# Fitting a minibinder to ribosomal protein bS6

How can a small helical protein cover a β-sheet where greasy side chains lie among charged ones and exposed backbone groups? That is the problem posed by this site on the small ribosomal subunit protein bS6 from Phytoplasma.

Target sequence: MKEYELMYIIKPNISLEKAQEIVENLNKNFLKNKDINYFEEITSTPVELKELAYPIKKFKQGYYVQSTIKADNTFVEKFNQLMKITEEIIRFLIIKK

Starting binder, 86 residues: GYTKEEIITKAMQYYVQMDYPDEEQFIFSEFLSEIRDSNVEPDDNLEELAESVMNDVADEFKDKKIRDKALEKIKIVIDRVIEELQ

Co-folded model of the target and the binder:
Amino acid sequence: MKEYELMYIIKPNISLEKAQEIVENLNKNFLKNKDINYFEEITSTPVELKELAYPIKKFKQGYYVQSTIKADNTFVEKFNQLMKITEEIIRFLIIKK
Amino acid sequence: GYTKEEIITKAMQYYVQMDYPDEEQFIFSEFLSEIRDSNVEPDDNLEELAESVMNDVADEFKDKKIRDKALEKIKIVIDRVIEELQ
């Protein structure tokens, strides 16, 4: 079990409610199929629309989400895969603590 | 004063907005890990801490092109963090 910090940005042209739904669905997916080491904890900051210091694809704002999760080392690939296939995600980052 | 975790969070907030390939992200992750593991507290001199960690990380990676690009972006991020925390 290792602890990871996640950060991703959701495109701003959707409602806060839709952005919150996306986070909830992603969190369910992160915890799904945990056959190895079931002691996974996920904590997420509240979804917050923020101004960007650098425009992303001409968006000047984005919904920031920061999460911490305890998972095994296979999680990094799962996180990357989920981020790449989720259209609403415009940036993402994962760091081992 | 500011904790290492607060510095790491703000650095992540700036870095995630930038455009970077996976290879550069790995170097950034090592940079933050070294900040966390350092014995130097950031309240004394965040710029010196960041520079020392950047030098240590640079010595560990042999691919100069990827390393130099990653360190350039890390320096931009750290300059923003220092500006915000002062």

The structures and binding effects described here are computed, and none is an experimental measurement. Each variant is made from, and compared with, the best design so far, called the incumbent. Edits are always in the binder, and target residues are marked as such.

## Phe28→Tyr

Phe28, in helix 2, rests against target Ile95. What does adding a hydroxyl do?

Predicted affinity falls sharply. Tyr28 finds no lasting partner, and several helix 1 contacts go, despite new hydrogen bonds from helix 2. The hydroxyl may be poorly accommodated in these nonpolar surroundings.

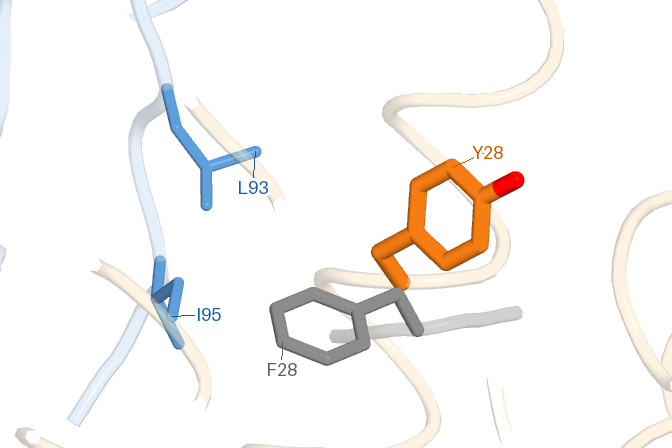
Phe28→Tyr near target Leu93 and Ile95, with the old side chain gray, the new one orange and target residues blue. Throughout, dashed lines are the polar contacts of just the one model drawn; the text counts only contacts that most of the models share.

## Asp19→Asn

Asp19, in the loop after helix 1, only grazes target Arg91. Does its charge matter?

Predicted binding is much weaker, and the variant has no reliable placement on the target. Since the shape hardly changes, the carboxylate probably attracts Arg91 or stabilizes the loop.

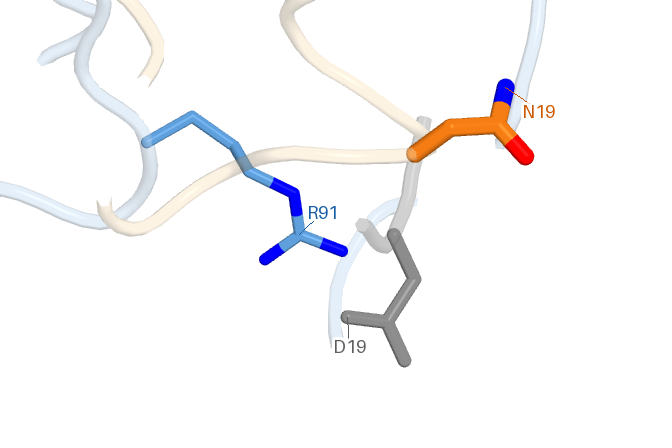
Asp19→Asn beside target Arg91, overlaid on the incumbent's pose.

## Met12→Lys and Arg80→Glu

Met12, in helix 1, lies against target Glu5, Met7, Leu93 and Ile95. Arg80, in helix 4, hydrogen-bonds to target Tyr54. How do these charge changes fare?

The pair is expected to reduce affinity. Lys12 keeps the nonpolar contacts and forms a salt bridge with target Glu5, while Glu80 still bonds to Tyr54. Partly burying lysine may cost more than the bridge repays, but neither edit is isolated.

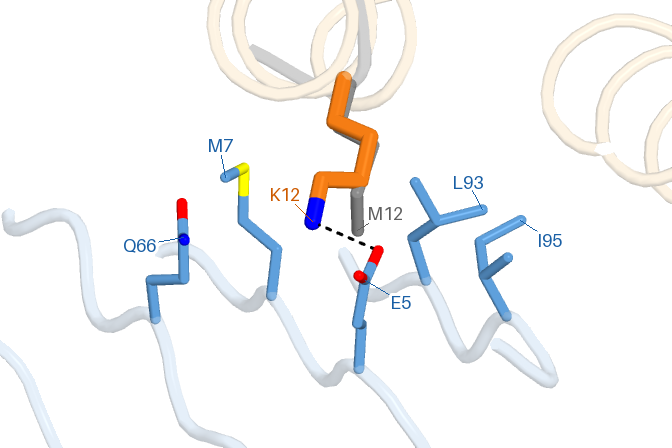
Met12→Lys among target Glu5, Met7, Gln66, Leu93 and Ile95.

## Arg36→Leu

Arg36, in helix 2, forms a salt bridge with target Glu5 and leans on target Lys97. Can an aliphatic side chain substitute?

Predicted affinity falls. Leu36 still touches Lys97, but the bridge is gone, a likely cost that new hydrogen bonds elsewhere do not offset.

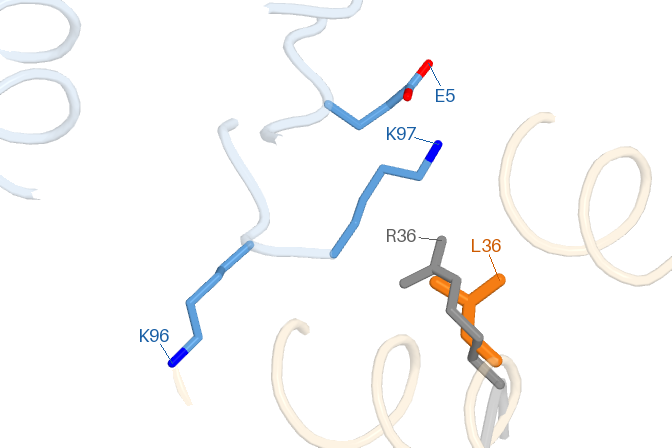
Arg36→Leu near target Glu5, Lys96 and Lys97.

## Arg36→Phe

What if an aromatic ring takes the place of the same arginine, between target Glu5 and Lys97?

Predicted binding is weaker again. Phe36 also keeps only the Lys97 contact, which suggests that nonpolar bulk cannot replace the charge pair.

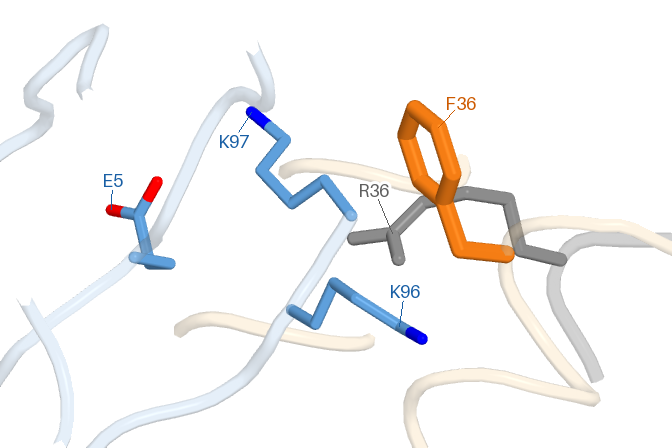
Arg36→Phe near target Glu5, Lys96 and Lys97.

## Thr9→Tyr, Asp19→Tyr and Gln25→Pro

Thr9, in helix 1, brushes target Met7 and Gln66, and Asp19 grazes target Arg91. Gln25, in helix 2, touches target Leu93 and bonds to the backbone of target Ile94. What do three rings do here?

Predicted affinity drops steeply, leaving no dependable binding geometry. Proline may distort the helix, and the charge at 19 is lost again, but the blame cannot be divided.

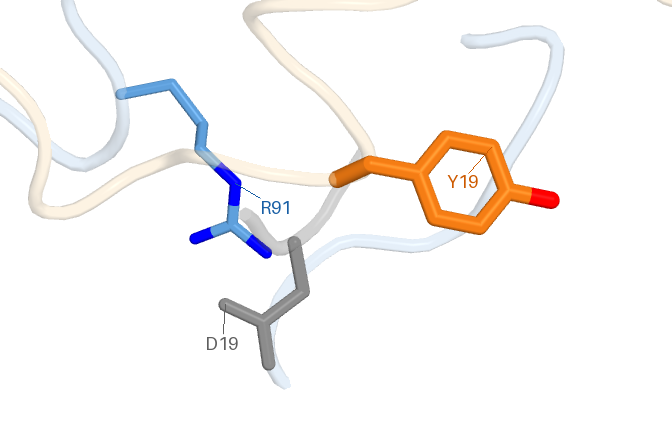
Asp19→Tyr beside target Arg91, overlaid on the incumbent's pose.

## Gln13→Arg and Asp19→Met

Gln13, in helix 1, touches target Met7 and Tyr64, bonding to the latter through its own backbone. Asp19 sits by target Arg91. How does a more positive binder fare?

These edits are expected to reduce affinity greatly, and no convincing complex emerges. Losing Asp19 could suffice, so the effect of Arg13 stays unknown.

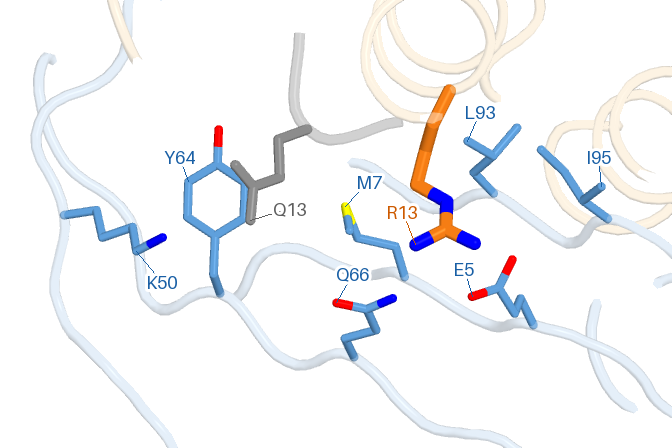
Gln13→Arg overlaid on the incumbent's pose, with target residues including Met7, Lys50, Tyr64 and Gln66.

## Gln17→Tyr and Arg36→Trp

Gln17, in helix 1, nestles against target Leu52, Ala53, Tyr54 and Tyr64, hydrogen-bonding to the Ala53 and Tyr54 backbone and to Tyr64. Arg36 pairs with target Glu5. Can large aromatics serve?

Predicted binding is far weaker, and the placement becomes uncertain. Tyrosine probably cannot reproduce the amide's bonds, nor tryptophan the salt bridge, and either loss may contribute.

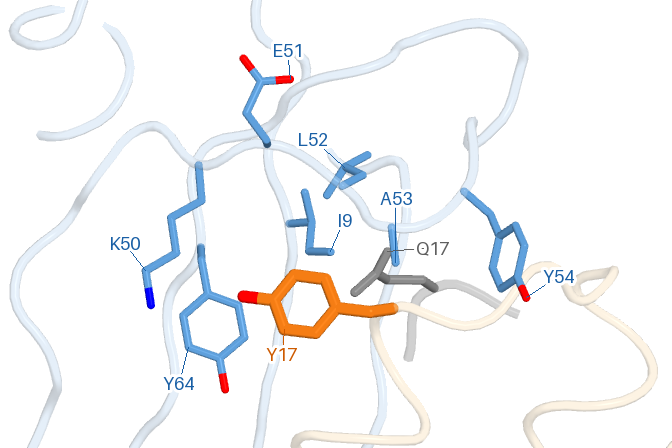
Gln17→Tyr among target residues including Leu52, Ala53, Tyr54 and Tyr64.

## Tyr15→Glu and Gln25→His

Tyr15, in helix 1, and Gln25 both touch target Leu93, and Gln25 bonds to the target Ile94 backbone. What follows from changing both?

Predicted affinity declines. The new residues preserve those contacts, but binder Tyr20 loses its bond to the target Phe92 backbone. That loss, or a carboxylate beside leucine, may be responsible.

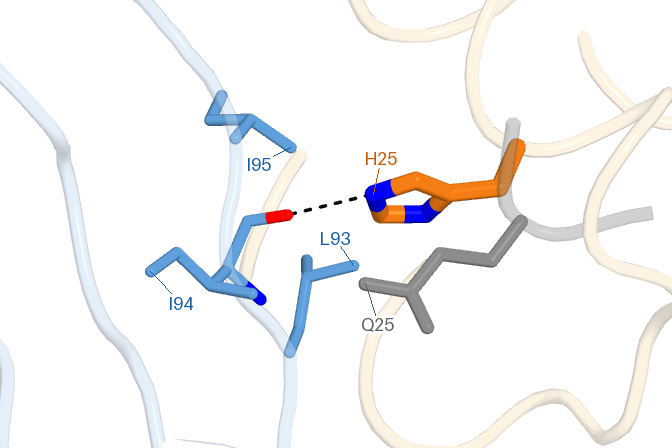
Gln25→His beside target Leu93, Ile94 and Ile95.

## Tyr15→Phe

Tyr15 lies against target Leu93. What happens without its hydroxyl?

The edit is expected to enhance affinity, and this variant becomes the incumbent. Phe15 itself scarcely reaches Leu93, but binder Asp22 gains a salt bridge with target Lys84, Gln25 bonds to target Asn80, and the Gln17 backbone bonds to target Arg91. Although some other contacts lapse, the binder seems to settle into a better position.

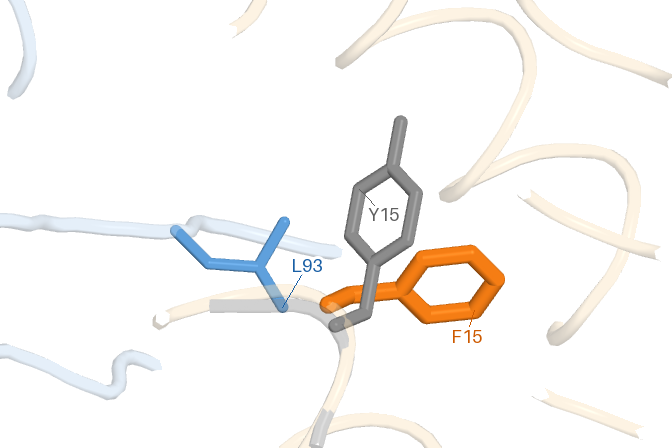
Tyr15→Phe beside target Leu93.

## Ser33→Asp

Ser33, in helix 2, lightly touches target Lys96. What does an acid do near this lysine?

Predicted affinity falls a long way. Asp33 makes no more contact than serine does, while binder Glu30 loses its salt bridge with Lys96, and the bonds to target Asn80 from Gln25 and to Arg91 from Gln17 disappear. The carboxylate may repel Glu30 or nearby backbone oxygens.

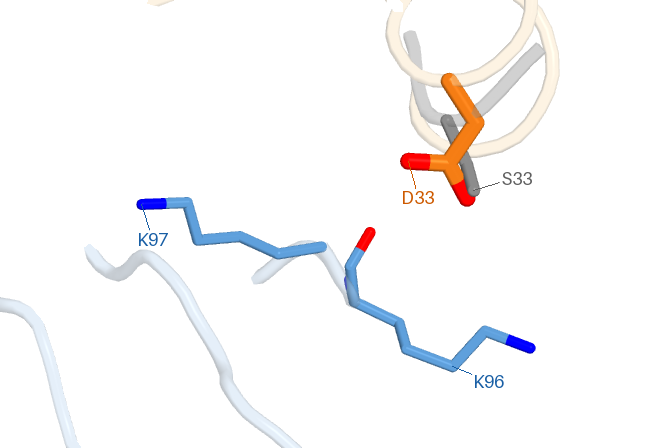
Ser33→Asp near target Lys96 and Lys97.

## Glu30→Lys

Glu30, in helix 2, forms a salt bridge with target Lys96. What does reversing its charge do?

Predicted binding weakens. Lys30 has no stable target contact, as is plausible when an attraction becomes a repulsion.

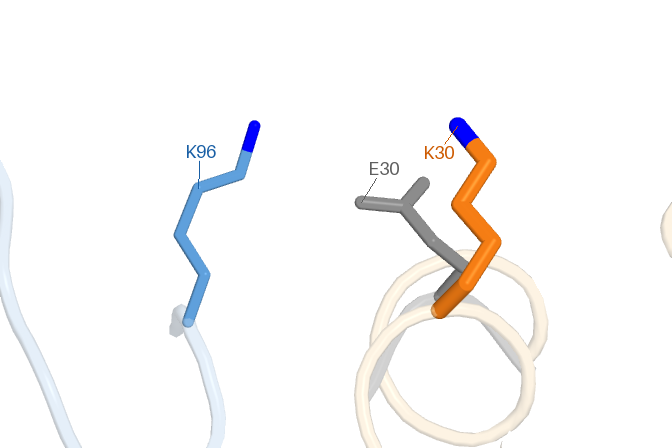
Glu30→Lys near target Lys96.

## Ile8→Arg, Gln13→Gly and Val16→Ala

In helix 1, Ile8 skims target Glu5 and Ile95, Gln13 touches target Met7, and Val16 sits among target Met7, Ile9, Arg91, Phe92 and Leu93. How does reshaping this face fare?

Predicted binding is much weaker, with no trustworthy arrangement of the two chains. Alanine could leave a cavity and glycine could loosen the helix, though no edit is tested alone.

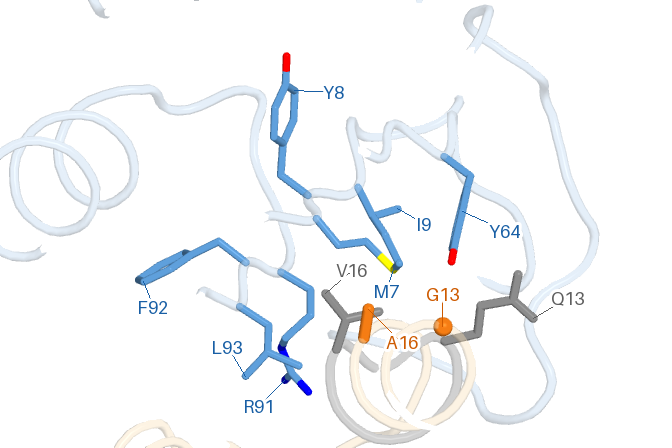
Val16→Ala and Gln13→Gly facing target residues including Met7, Ile9, Tyr64, Arg91 and Leu93.

## Phe26→Glu and Glu30→Asp

Phe26, in helix 2, has no persistent target contact, while Glu30 pairs with target Lys96. What do an extra acid and a shorter one do?

Predicted affinity rises, and both edits carry forward. Asp30 keeps the bridge, Glu26 stays clear of the target, and binder Ser33 bonds to the Lys96 backbone. Added negative charge may suit this lysine-rich region, but the credit belongs to the pair.

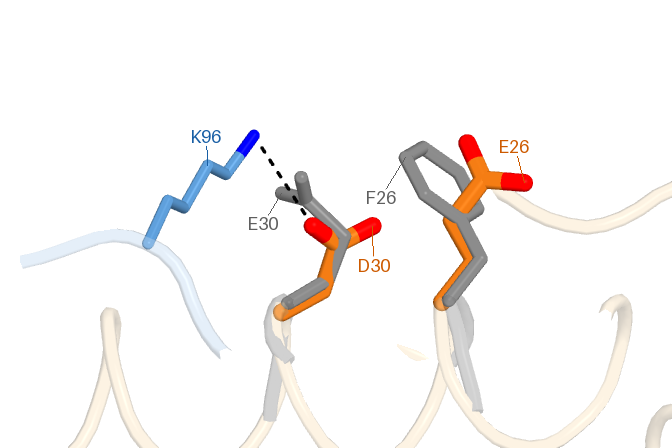
Glu30→Asp and Phe26→Glu with target Lys96.

## Met18→Gln, Glu41→Asp and Arg80→Asn

Loop residue Met18 rests on target Tyr54 and bonds through its backbone to target Arg91. Arg80 also leans on Tyr54, while Glu41, in another loop, has no regular partner. What is their combined effect?

Predicted binding is stronger, giving a new incumbent. The Gln18 backbone bonds to both Tyr54 and Arg91, and the Gln17 backbone also bonds to Tyr54. Binder Asp41 and Asn80 make no sustained contact. Removing bulk around Tyr54 may allow these bonds, although the edits cannot be separated.

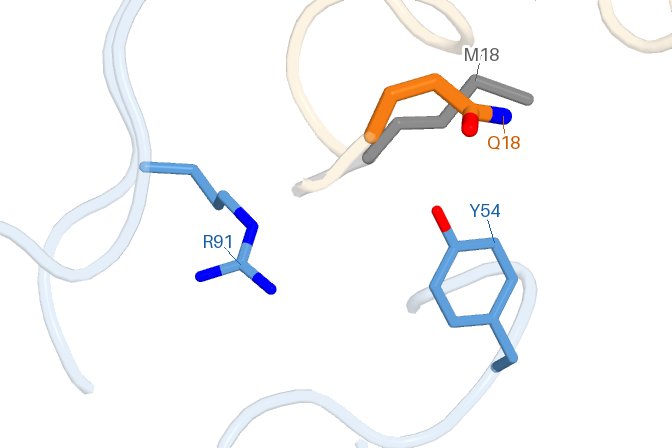
Met18→Gln with target Tyr54 and Arg91.

## Asp30→Glu and Pro42→Val

Asp30 now only brushes target Lys96, and loop residue Pro42 has no lasting target contact. Does changing them matter?

Predicted affinity is essentially unchanged, so the incumbent stays. Neither new residue engages the target steadily, and Ser33 loses its bond to the Lys96 backbone. The length of the acid appears to matter little here.

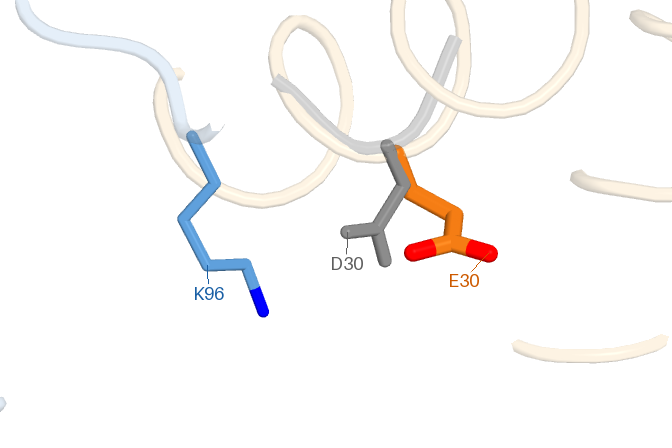
Asp30→Glu near target Lys96.

## Gln13→Met, Asp22→Leu and Gln25→Met

Gln13 touches target Met7 and Tyr64. In helix 2, Asp22 pairs with target Lys84, and Gln25 bonds to target Asn80 and touches target Ile94. How do nonpolar replacements compare?

Together they are expected to reduce affinity. Met13 keeps the same neighbors, Leu22 meets target Asn80, Lys84 and Phe92, and Met25 lies along target Phe92, Leu93 and Ile94. The added packing apparently fails to repay the lost salt bridge and hydrogen bond.

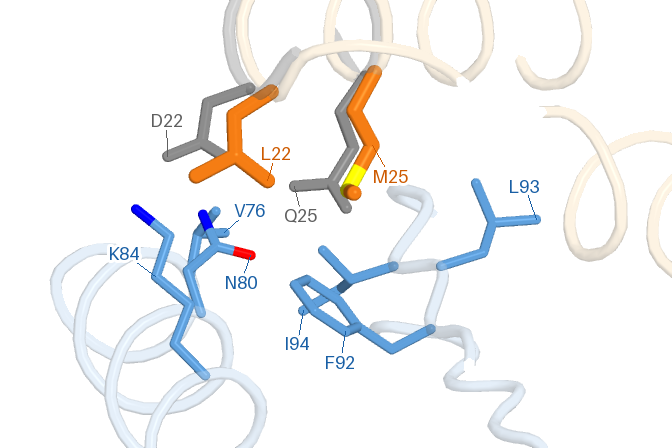
Gln25→Met and Asp22→Leu among target Val76, Asn80, Lys84, Phe92, Leu93 and Ile94.

## What this target wants

The best design carries Tyr15→Phe, Met18→Gln, Phe26→Glu, Glu30→Asp, Glu41→Asp and Arg80→Asn. Its interface is modelled with confidence, and its predicted binding is far stronger than the starting binder's.

Final sequence: GYTKEEIITKAMQYFVQQDYPDEEQEIFSDFLSEIRDSNVDPDDNLEELAESVMNDVADEFKDKKIRDKALEKIKIVIDNVIEELQ

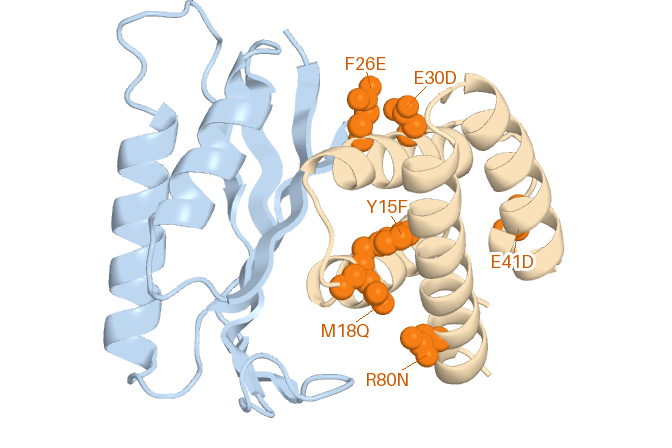
The final complex, with the target pale blue, the binder pale orange and side chains that differ from the start as orange spheres.

The predictions favor a nonpolar center, with binder Met12, Val16 and Leu32 covering the target patch of Met7, Ile9, Leu93 and Ile95. They prefer phenylalanine to tyrosine at binder positions 15 and 28.

Around that center, the favored design places hydrogen-bonding groups. Binder Gln17 and the Gln18 backbone engage the target's Tyr54 loop and Arg91, Gln25 reaches target Asn80, and Tyr20, Ser29 and Ser33 bond to the target backbone at Phe92 and Lys96.

At the rim, the predictions favor matched charges: binder Asp19 near target Arg91, Asp22 by Lys84, an acid at 30 near Lys96, and Arg36 against target Glu5. They argue against neutralizing binder position 19, putting lysine at 30 or aspartate at 33, and trading the rim's polar partners for nonpolar bulk.